# A nanobody against a carrier domain from Anaerobiospirillum thomasii

The target is a carrier domain-containing protein from Anaerobiospirillum thomasii: MEIKNFISFLEDFLRSFCDDESIKLDENTTLSELPEWSSMALVSSLTTIQSNFNVVADLDKVYSAITVGDLYKAFQ

The starting binder is a nanobody: EVQLLESGGGLVQPGGSLRLSCAASGRLSGFFALAWFRQAPGKERELVSEILINGNTNYADSVKGRFTISRDNSKNTLYLQMNSLKPEDTAVYYCNALSLTASGPDYYWGQGTLVTVSS

In silico complex, binder last:
Amino acid sequence: MEIKNFISFLEDFLRSFCDDESIKLDENTTLSELPEWSSMALVSSLTTIQSNFNVVADLDKVYSAITVGDLYKAFQ
Amino acid sequence: EVQLLESGGGLVQPGGSLRLSCAASGRLSGFFALAWFRQAPGKERELVSEILINGNTNYADSVKGRFTISRDNSKNTLYLQMNSLKPEDTAVYYCNALSLTASGPDYYWGQGTLVTVSS
Repeated sequence: MEIKNFISFLEDFLRSFCDDESIKLDENTTLSELPEWSSMALVSSLTTIQSNFNVVADLDKVYSAITVGDLYKAFQ
Repeated sequence: EVQLLESGGGLVQPGGSLRLSCAASGRLSGFFALAWFRQAPGKERELVSEILINGNTNYADSVKGRFTISRDNSKNTLYLQMNSLKPEDTAVYYCNALSLTASGPDYYWGQGTLVTVSS
């Protein structure tokens, strides 16, 4: 899974999940600065990413992720 | 296996304040998210506020500026400071903790504490 595909997928997911088309992401985006970043958004996004890319998240890396790039590393 | 116990609910007049506490039987610092939910009569349970492991906090629009979530890891306690209370804040308030596991999310709930805002 390439990081550009991950970021595009997560961006589209969050735009739909939060009904907010203004959401834009890059690998340096801090997760806590996203106004719609919630536990529900994370849980829903993990489920969708694992299914769409046929990958399994490393939960220790999910727990410690600060940026979108950090979150990407949890799926490698 | 974590047990959550809320306290601090009661009857308060409009404009008043209450502080809710949620004591945990285990370590709160290991949960991905800690939250307060509420359920008013005839309504669905709704998120009031949450604090994620990374420190990020979220609030329902109806409580922003009036409620503050916080935690004290040394006391294994989650707090909700509620100021400028309104009758529409009347509800049973629930403490919640989220753990991420290989089989999916695990949610832990307290029994609830009743807050009544009435003159």

The site combines the target's helical residues Ser32, Ser39, Leu42, Val43, Leu46, Leu59, Val62 and Tyr63 with loop residues Trp37 and Ser38. Numbering is sequential along each chain and follows no antibody scheme.

All structures and effects on binding are computed rather than measured, and may be mistaken. Each trial mutates the best design so far, called the template, and is compared with it.

## Phe32 to Tyr and Ser99 to Arg

In the binder's CDR1, Phe32 rests against the target's Leu42 and Tyr63, while Ser99 in CDR3 grazes Tyr63. The pair ranks better and becomes the template.

Tyr32 keeps the ring's packing and adds a hydrogen bond to target Trp37, whereas Arg99 remains marginal. The binder's Leu52 and Leu100 also gain contact with Trp37 and Leu42, respectively. The new hydroxyl is a plausible contributor, although neither mutation is tested alone.

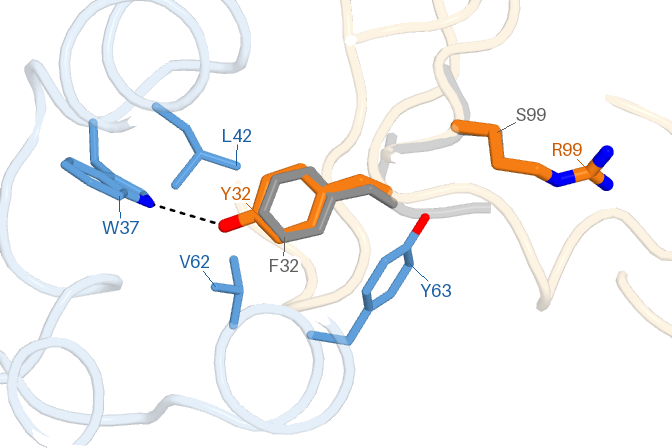
Phe32 to Tyr and Ser99 to Arg, with old side chains gray, new ones orange, and target Trp37, Leu42, Val62 and Tyr63 blue. The close-ups each come from a single predicted structure, whose polar contacts are dashed; the description keeps to bonds found in a majority of the models.

## Asn58 to Pro and Leu100 to Phe

Asn58 in CDR2 hydrogen-bonds to the backbone of target Trp37. Leu100 in CDR3 lies among the target's Leu42, Leu59 and Tyr63, its backbone bonded to Tyr63. Predicted affinity decreases sharply.

Phe100 additionally reaches target Val43 and Leu46, but Pro58 cannot donate a hydrogen bond. That loss, backbone strain or crowding by the larger ring may outweigh the extra packing.

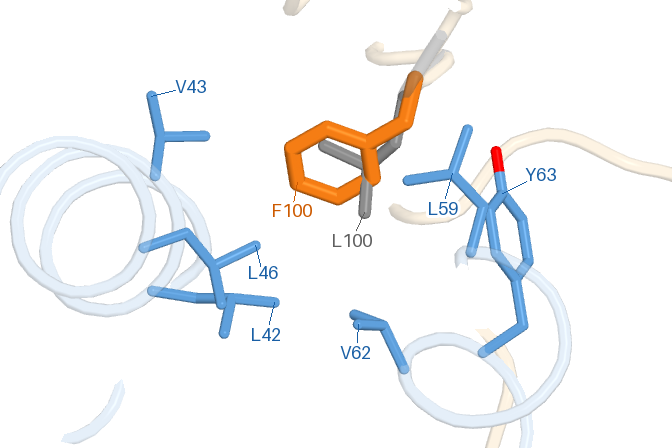
Leu100 to Phe among target Leu42, Val43, Leu46, Leu59 and Tyr63.

## Asn58 to Arg and Tyr107 to Gln

The template's Asn58 bonds to the target's Trp37 backbone, and Tyr107 in CDR3 brushes Val43. This variant comes out behind in the prediction.

Arg58 trades the bond for packing against target Ser38, and Gln107 has no lasting contact. Both replacements of Asn58 lose the same bond, suggesting that its short amide suits this loop.

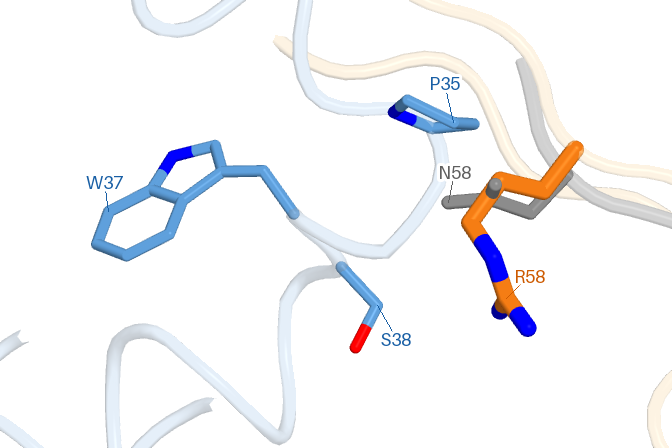
Asn58 to Arg beside target Pro35, Trp37 and Ser38.

## Glu50 to Leu

Glu50 in CDR2 lies against target Ser38 and hydrogen-bonds to both the backbone and side chain of Ser39. With leucine, the design ranks far worse.

No reliable binding arrangement emerges. A carboxylate can accept bonds from a backbone amide and a hydroxyl together, which leucine cannot, so the mutation probably removes a polar anchor.

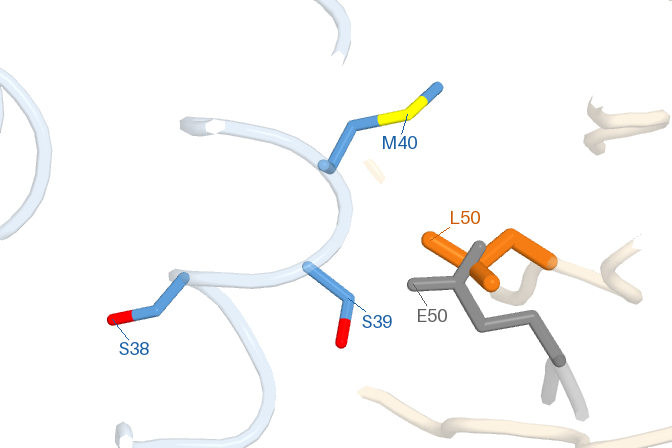
Glu50 to Leu near target Ser38, Ser39 and Met40.

## Leu100 to Ile and Pro105 to Thr

These CDR3 residues cover hydrophobic target surface: Leu100 meets Leu42, Leu59 and Tyr63, and Pro105 meets Val43. Predicted affinity decreases.

Ile100 exchanges Leu59 for Leu46, Thr105 still touches Val43, and binder Leu52 gains target Ser39. The contacts offer no clear explanation, though losing proline may loosen the loop.

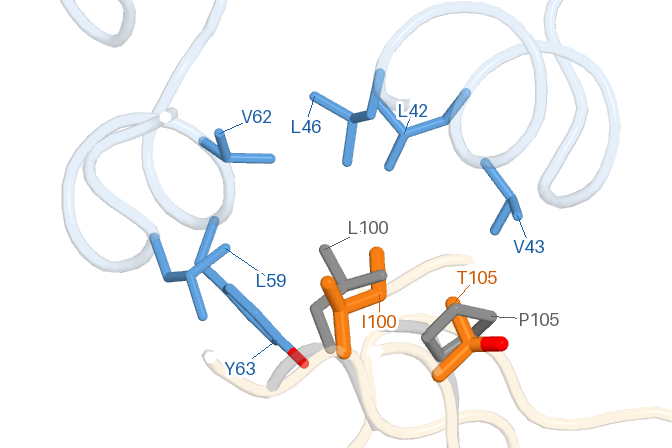
Leu100 to Ile and Pro105 to Thr against target Leu42, Val43, Leu46, Leu59 and Tyr63.

## Tyr32 to Asn, Glu50 to Asp, Asn56 to Phe and Thr101 to Tyr

Binder Tyr32 contacts target Trp37, Leu42 and Tyr63, and Glu50 holds Ser39. Asn56 in CDR2 rests on target Ser32, while Thr101 in CDR3 skims Leu59. The combination falls far behind in the prediction.

The nanobody cannot be placed with confidence. Removing the ring at 32 and shortening the acid at 50 are likely causes, but the individual effects cannot be separated.

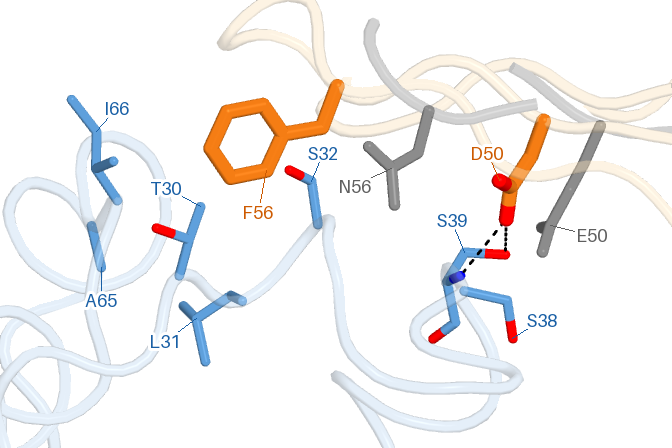
Asn56 to Phe and Glu50 to Asp, with target residues including Ser32, Ser38 and Ser39.

## Arg99 to Pro

The binder's Arg99 makes only glancing contact with target Tyr63. Proline here lowers predicted affinity greatly.

The model finds no dependable pose. Since there is little side-chain contact to lose, proline probably distorts the CDR3 backbone that positions neighbouring Leu100.

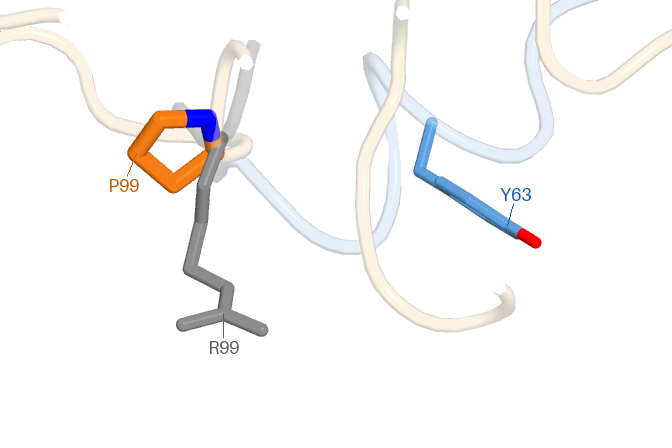
Arg99 to Pro near target Tyr63.

## Asn54 to Val and Leu100 to Ile

Asn54 in CDR2 lightly touches the target's Leu31, Ser32 and Trp37, and binder Leu100 sits against Leu42, Leu59 and Tyr63. The ranking is about the same, so the template stays.

Val54 settles onto Ser32, and binder Asn56 gains a bond to the target's Leu34 backbone. Ile100 again loses Leu59, so small gains and losses may cancel.

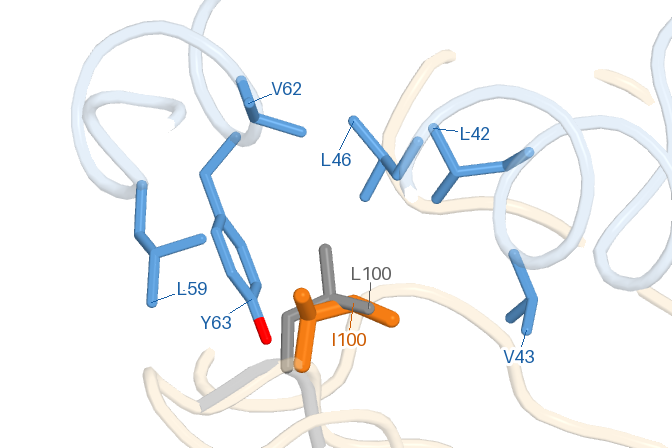
Leu100 to Ile among target Leu42, Leu59, Tyr63 and their neighbours.

## Asn56 to Gln

In the template, Asn56 packs only against target Ser32. Predicted affinity increases, and Gln56 is carried forward.

Glutamine lies against Ser32 and Trp37 and hydrogen-bonds to the target backbone at Leu34 and Trp37, while binder Leu52 shifts from Trp37 to Ser39. The extra methylene apparently brings the amide within better reach of the backbone.

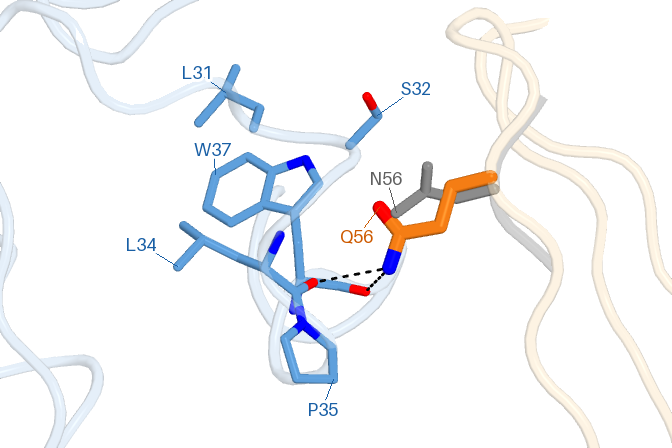
Asn56 to Gln beside target Ser32, Leu34 and Trp37.

## Gln56 to Trp and Thr101 to Tyr

Binder Gln56 bonds to the target's Leu34 and Trp37 backbone, whereas Thr101 scarcely reaches Leu59. The variant ranks worse.

Trp56 keeps only the contact with target Ser32, and Tyr101 remains peripheral. Binder Tyr32 loses its bond to Trp37, and Leu100 loses contact with Leu42 and Leu46. The bulky indole may be displacing the binder.

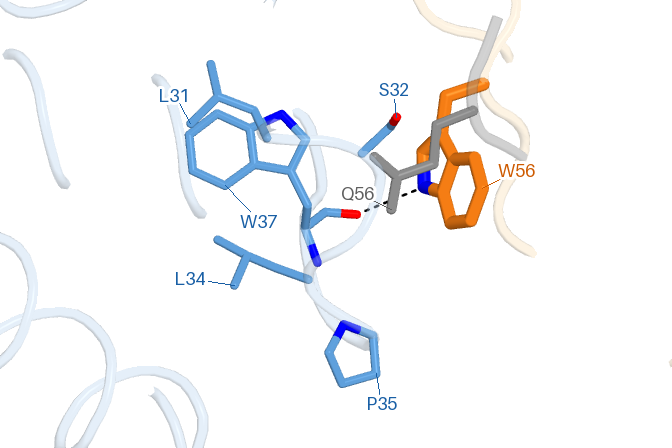
Gln56 to Trp beside target Ser32, Leu34 and Trp37.

## Gly30 to Tyr and Leu52 to Phe

Gly30 in CDR1 grazes target Tyr63, and Leu52 in CDR2 covers Ser38 and Ser39. A large decrease in predicted affinity follows.

Tyr30 bonds to Tyr63 through its backbone, and Phe52 retains both serines. However, the binder loses its bonds from Tyr32 to target Trp37 and from Gln56 to Leu34, along with Leu100's packing on Leu42. One or both new rings may be too large for a close fit.

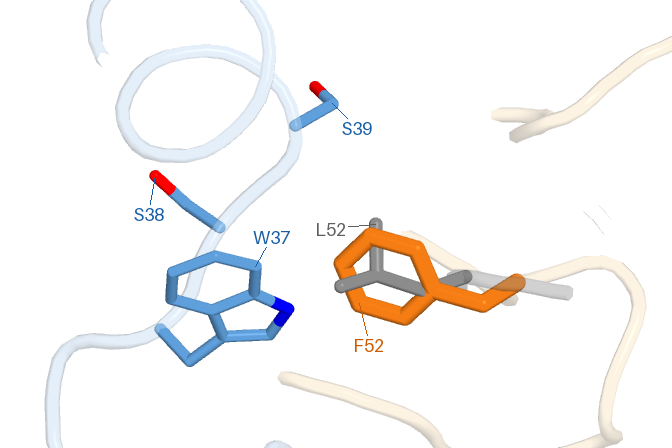
Leu52 to Phe against target Trp37, Ser38 and Ser39.

## Ile53 to Val and Ser103 to Leu

Ile53 in CDR2 leans on target Tyr63, while Ser103 in CDR3 has no stable partner. The prediction comes out about level, and the template is kept.

Val53 still reaches Tyr63 and Leu103 stays unengaged. Binder Tyr32 loses its bond to Trp37, which suggests that this bond is dispensable.

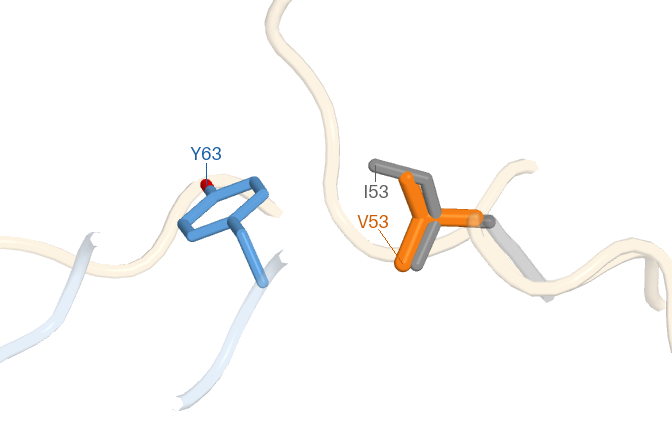
Ile53 to Val beside target Tyr63.

## Gly30 to Ser, Ile53 to Val, Gln56 to Phe and Ala102 to Pro

Binder Gly30 brushes target Tyr63, and Ile53 packs against it. Gln56 bonds to the target's Leu34 and Trp37, and Ala102 in CDR3 just reaches Leu59. This design comes out ahead in the prediction and becomes the template.

Ser30 adds a backbone hydrogen bond to Tyr63, Val53 preserves its packing, Phe56 covers Ser32 and Trp37, and Pro102 rests on Leu59. The glutamine's bonds disappear, as do Tyr32's bond to Trp37, Leu52's contact with Ser38 and Leu100's with Leu42. New packing and a stiffer CDR3 may compensate, but no single mutation can be credited.

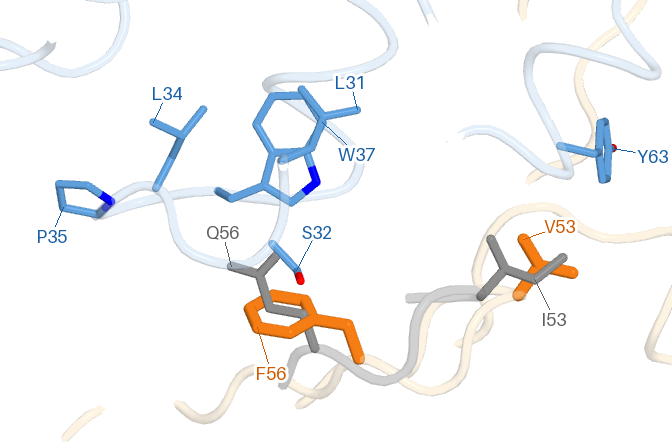
Gln56 to Phe and Ile53 to Val with target Ser32, Trp37 and Tyr63.

## Ser29 to Tyr, Tyr32 to Arg, Glu50 to Tyr and Tyr107 to Phe

The binder's Ser29 in CDR1 and Tyr107 skim target Tyr63 and Val43, respectively. Tyr32 lies on Leu42 and Tyr63, and Glu50 bonds to Ser39. The result ranks far worse.

No convincing complex is predicted, plausibly because the carboxylate is gone and a charge replaces a ring on hydrophobic surface.

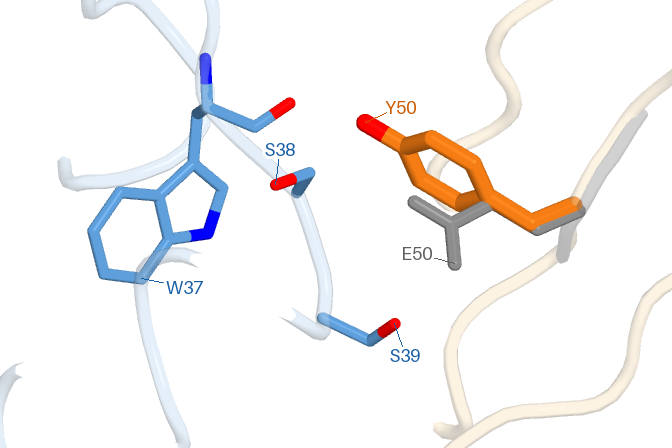
Glu50 to Tyr, laid onto the template's pose, near target Trp37, Ser38 and Ser39.

## Glu50 to Asp and Leu100 to Pro

Binder Glu50 holds target Ser39, while Leu100 contacts Leu59 and Tyr63 and bonds to the latter through its backbone. Predicted affinity drops steeply.

The pose is uncertain. Aspartate may be too short despite keeping the charge, and proline removes both leucine's reach and its backbone NH.

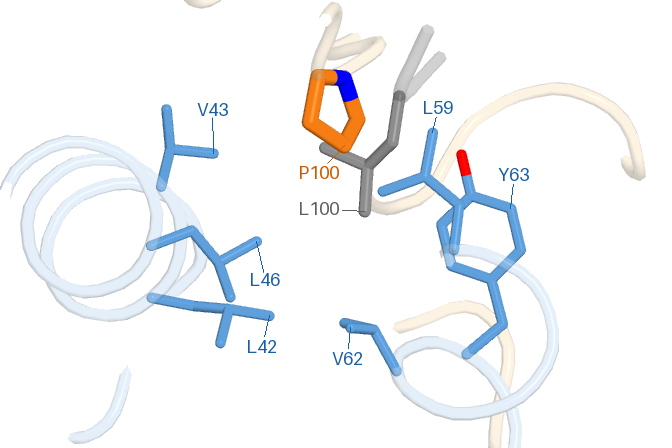
Leu100 to Pro among target Leu42, Leu59, Tyr63 and their neighbours.

## Tyr32 to Ile and Glu50 to Thr

The template's Tyr32 covers target Leu42 and Tyr63, and its Glu50 bonds to Ser39. The pair comes out far behind in the prediction.

Again no trustworthy pose appears. Threonine probably cannot span the gap to Ser39, and isoleucine lacks the ring's flat face.

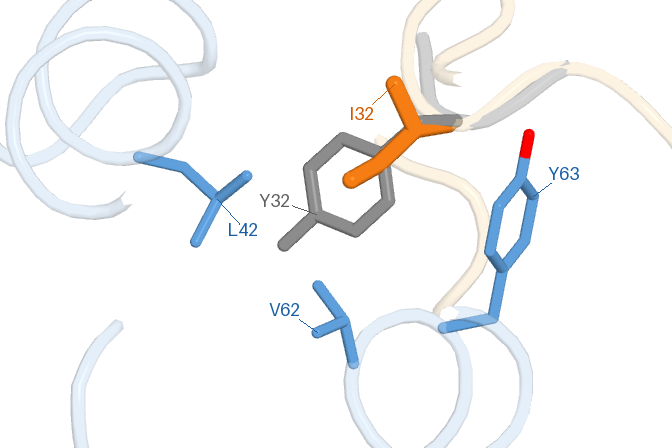
Tyr32 to Ile, laid onto the template's pose, near target Leu42, Val62 and Tyr63.

## What the target wants from a binder

The best design carries Ser30, Tyr32, Val53, Phe56, Arg99 and Pro102, ranks far better than the start, and has a confidently predicted interface: EVQLLESGGGLVQPGGSLRLSCAASGRLSSFYALAWFRQAPGKERELVSEILVNGFTNYADSVKGRFTISRDNSKNTLYLQMNSLKPEDTAVYYCNALRLTPSGPDYYWGQGTLVTVSS

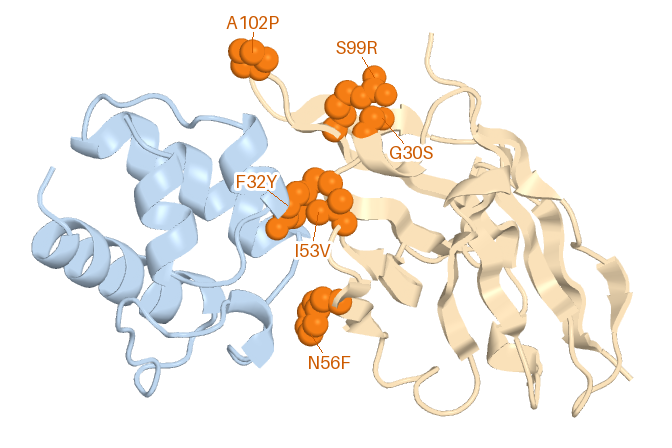
The final complex, with the target pale blue, the binder pale orange and side chains that differ from the start as orange spheres.

The predictions favor precise polar contacts around the target's loop, with binder Glu50 bonding to Ser39 and Asn58 to the Trp37 backbone. Every variant lacking Glu50 ranks far worse, although only leucine is tested alone. Nearby, binder position 56 accepts glutamine for hydrogen bonding or, alongside other mutations, phenylalanine for packing.

On the target's hydrophobic surface, they favor an aromatic binder residue at 32 against Leu42 and Tyr63, and medium-sized aliphatic residues at 53 and 100 around Tyr63, which also bonds to the binder backbone at 30 and 100. The binder's Pro102 covers Leu59, while Leu98 and Pro105 cover Val43.

The predictions disfavor proline at binder position 99. On the weaker evidence of combined mutations, they also disfavor proline at 58 or 100, tryptophan at 56, added rings at 30 and 52, and loss of the ring at 32.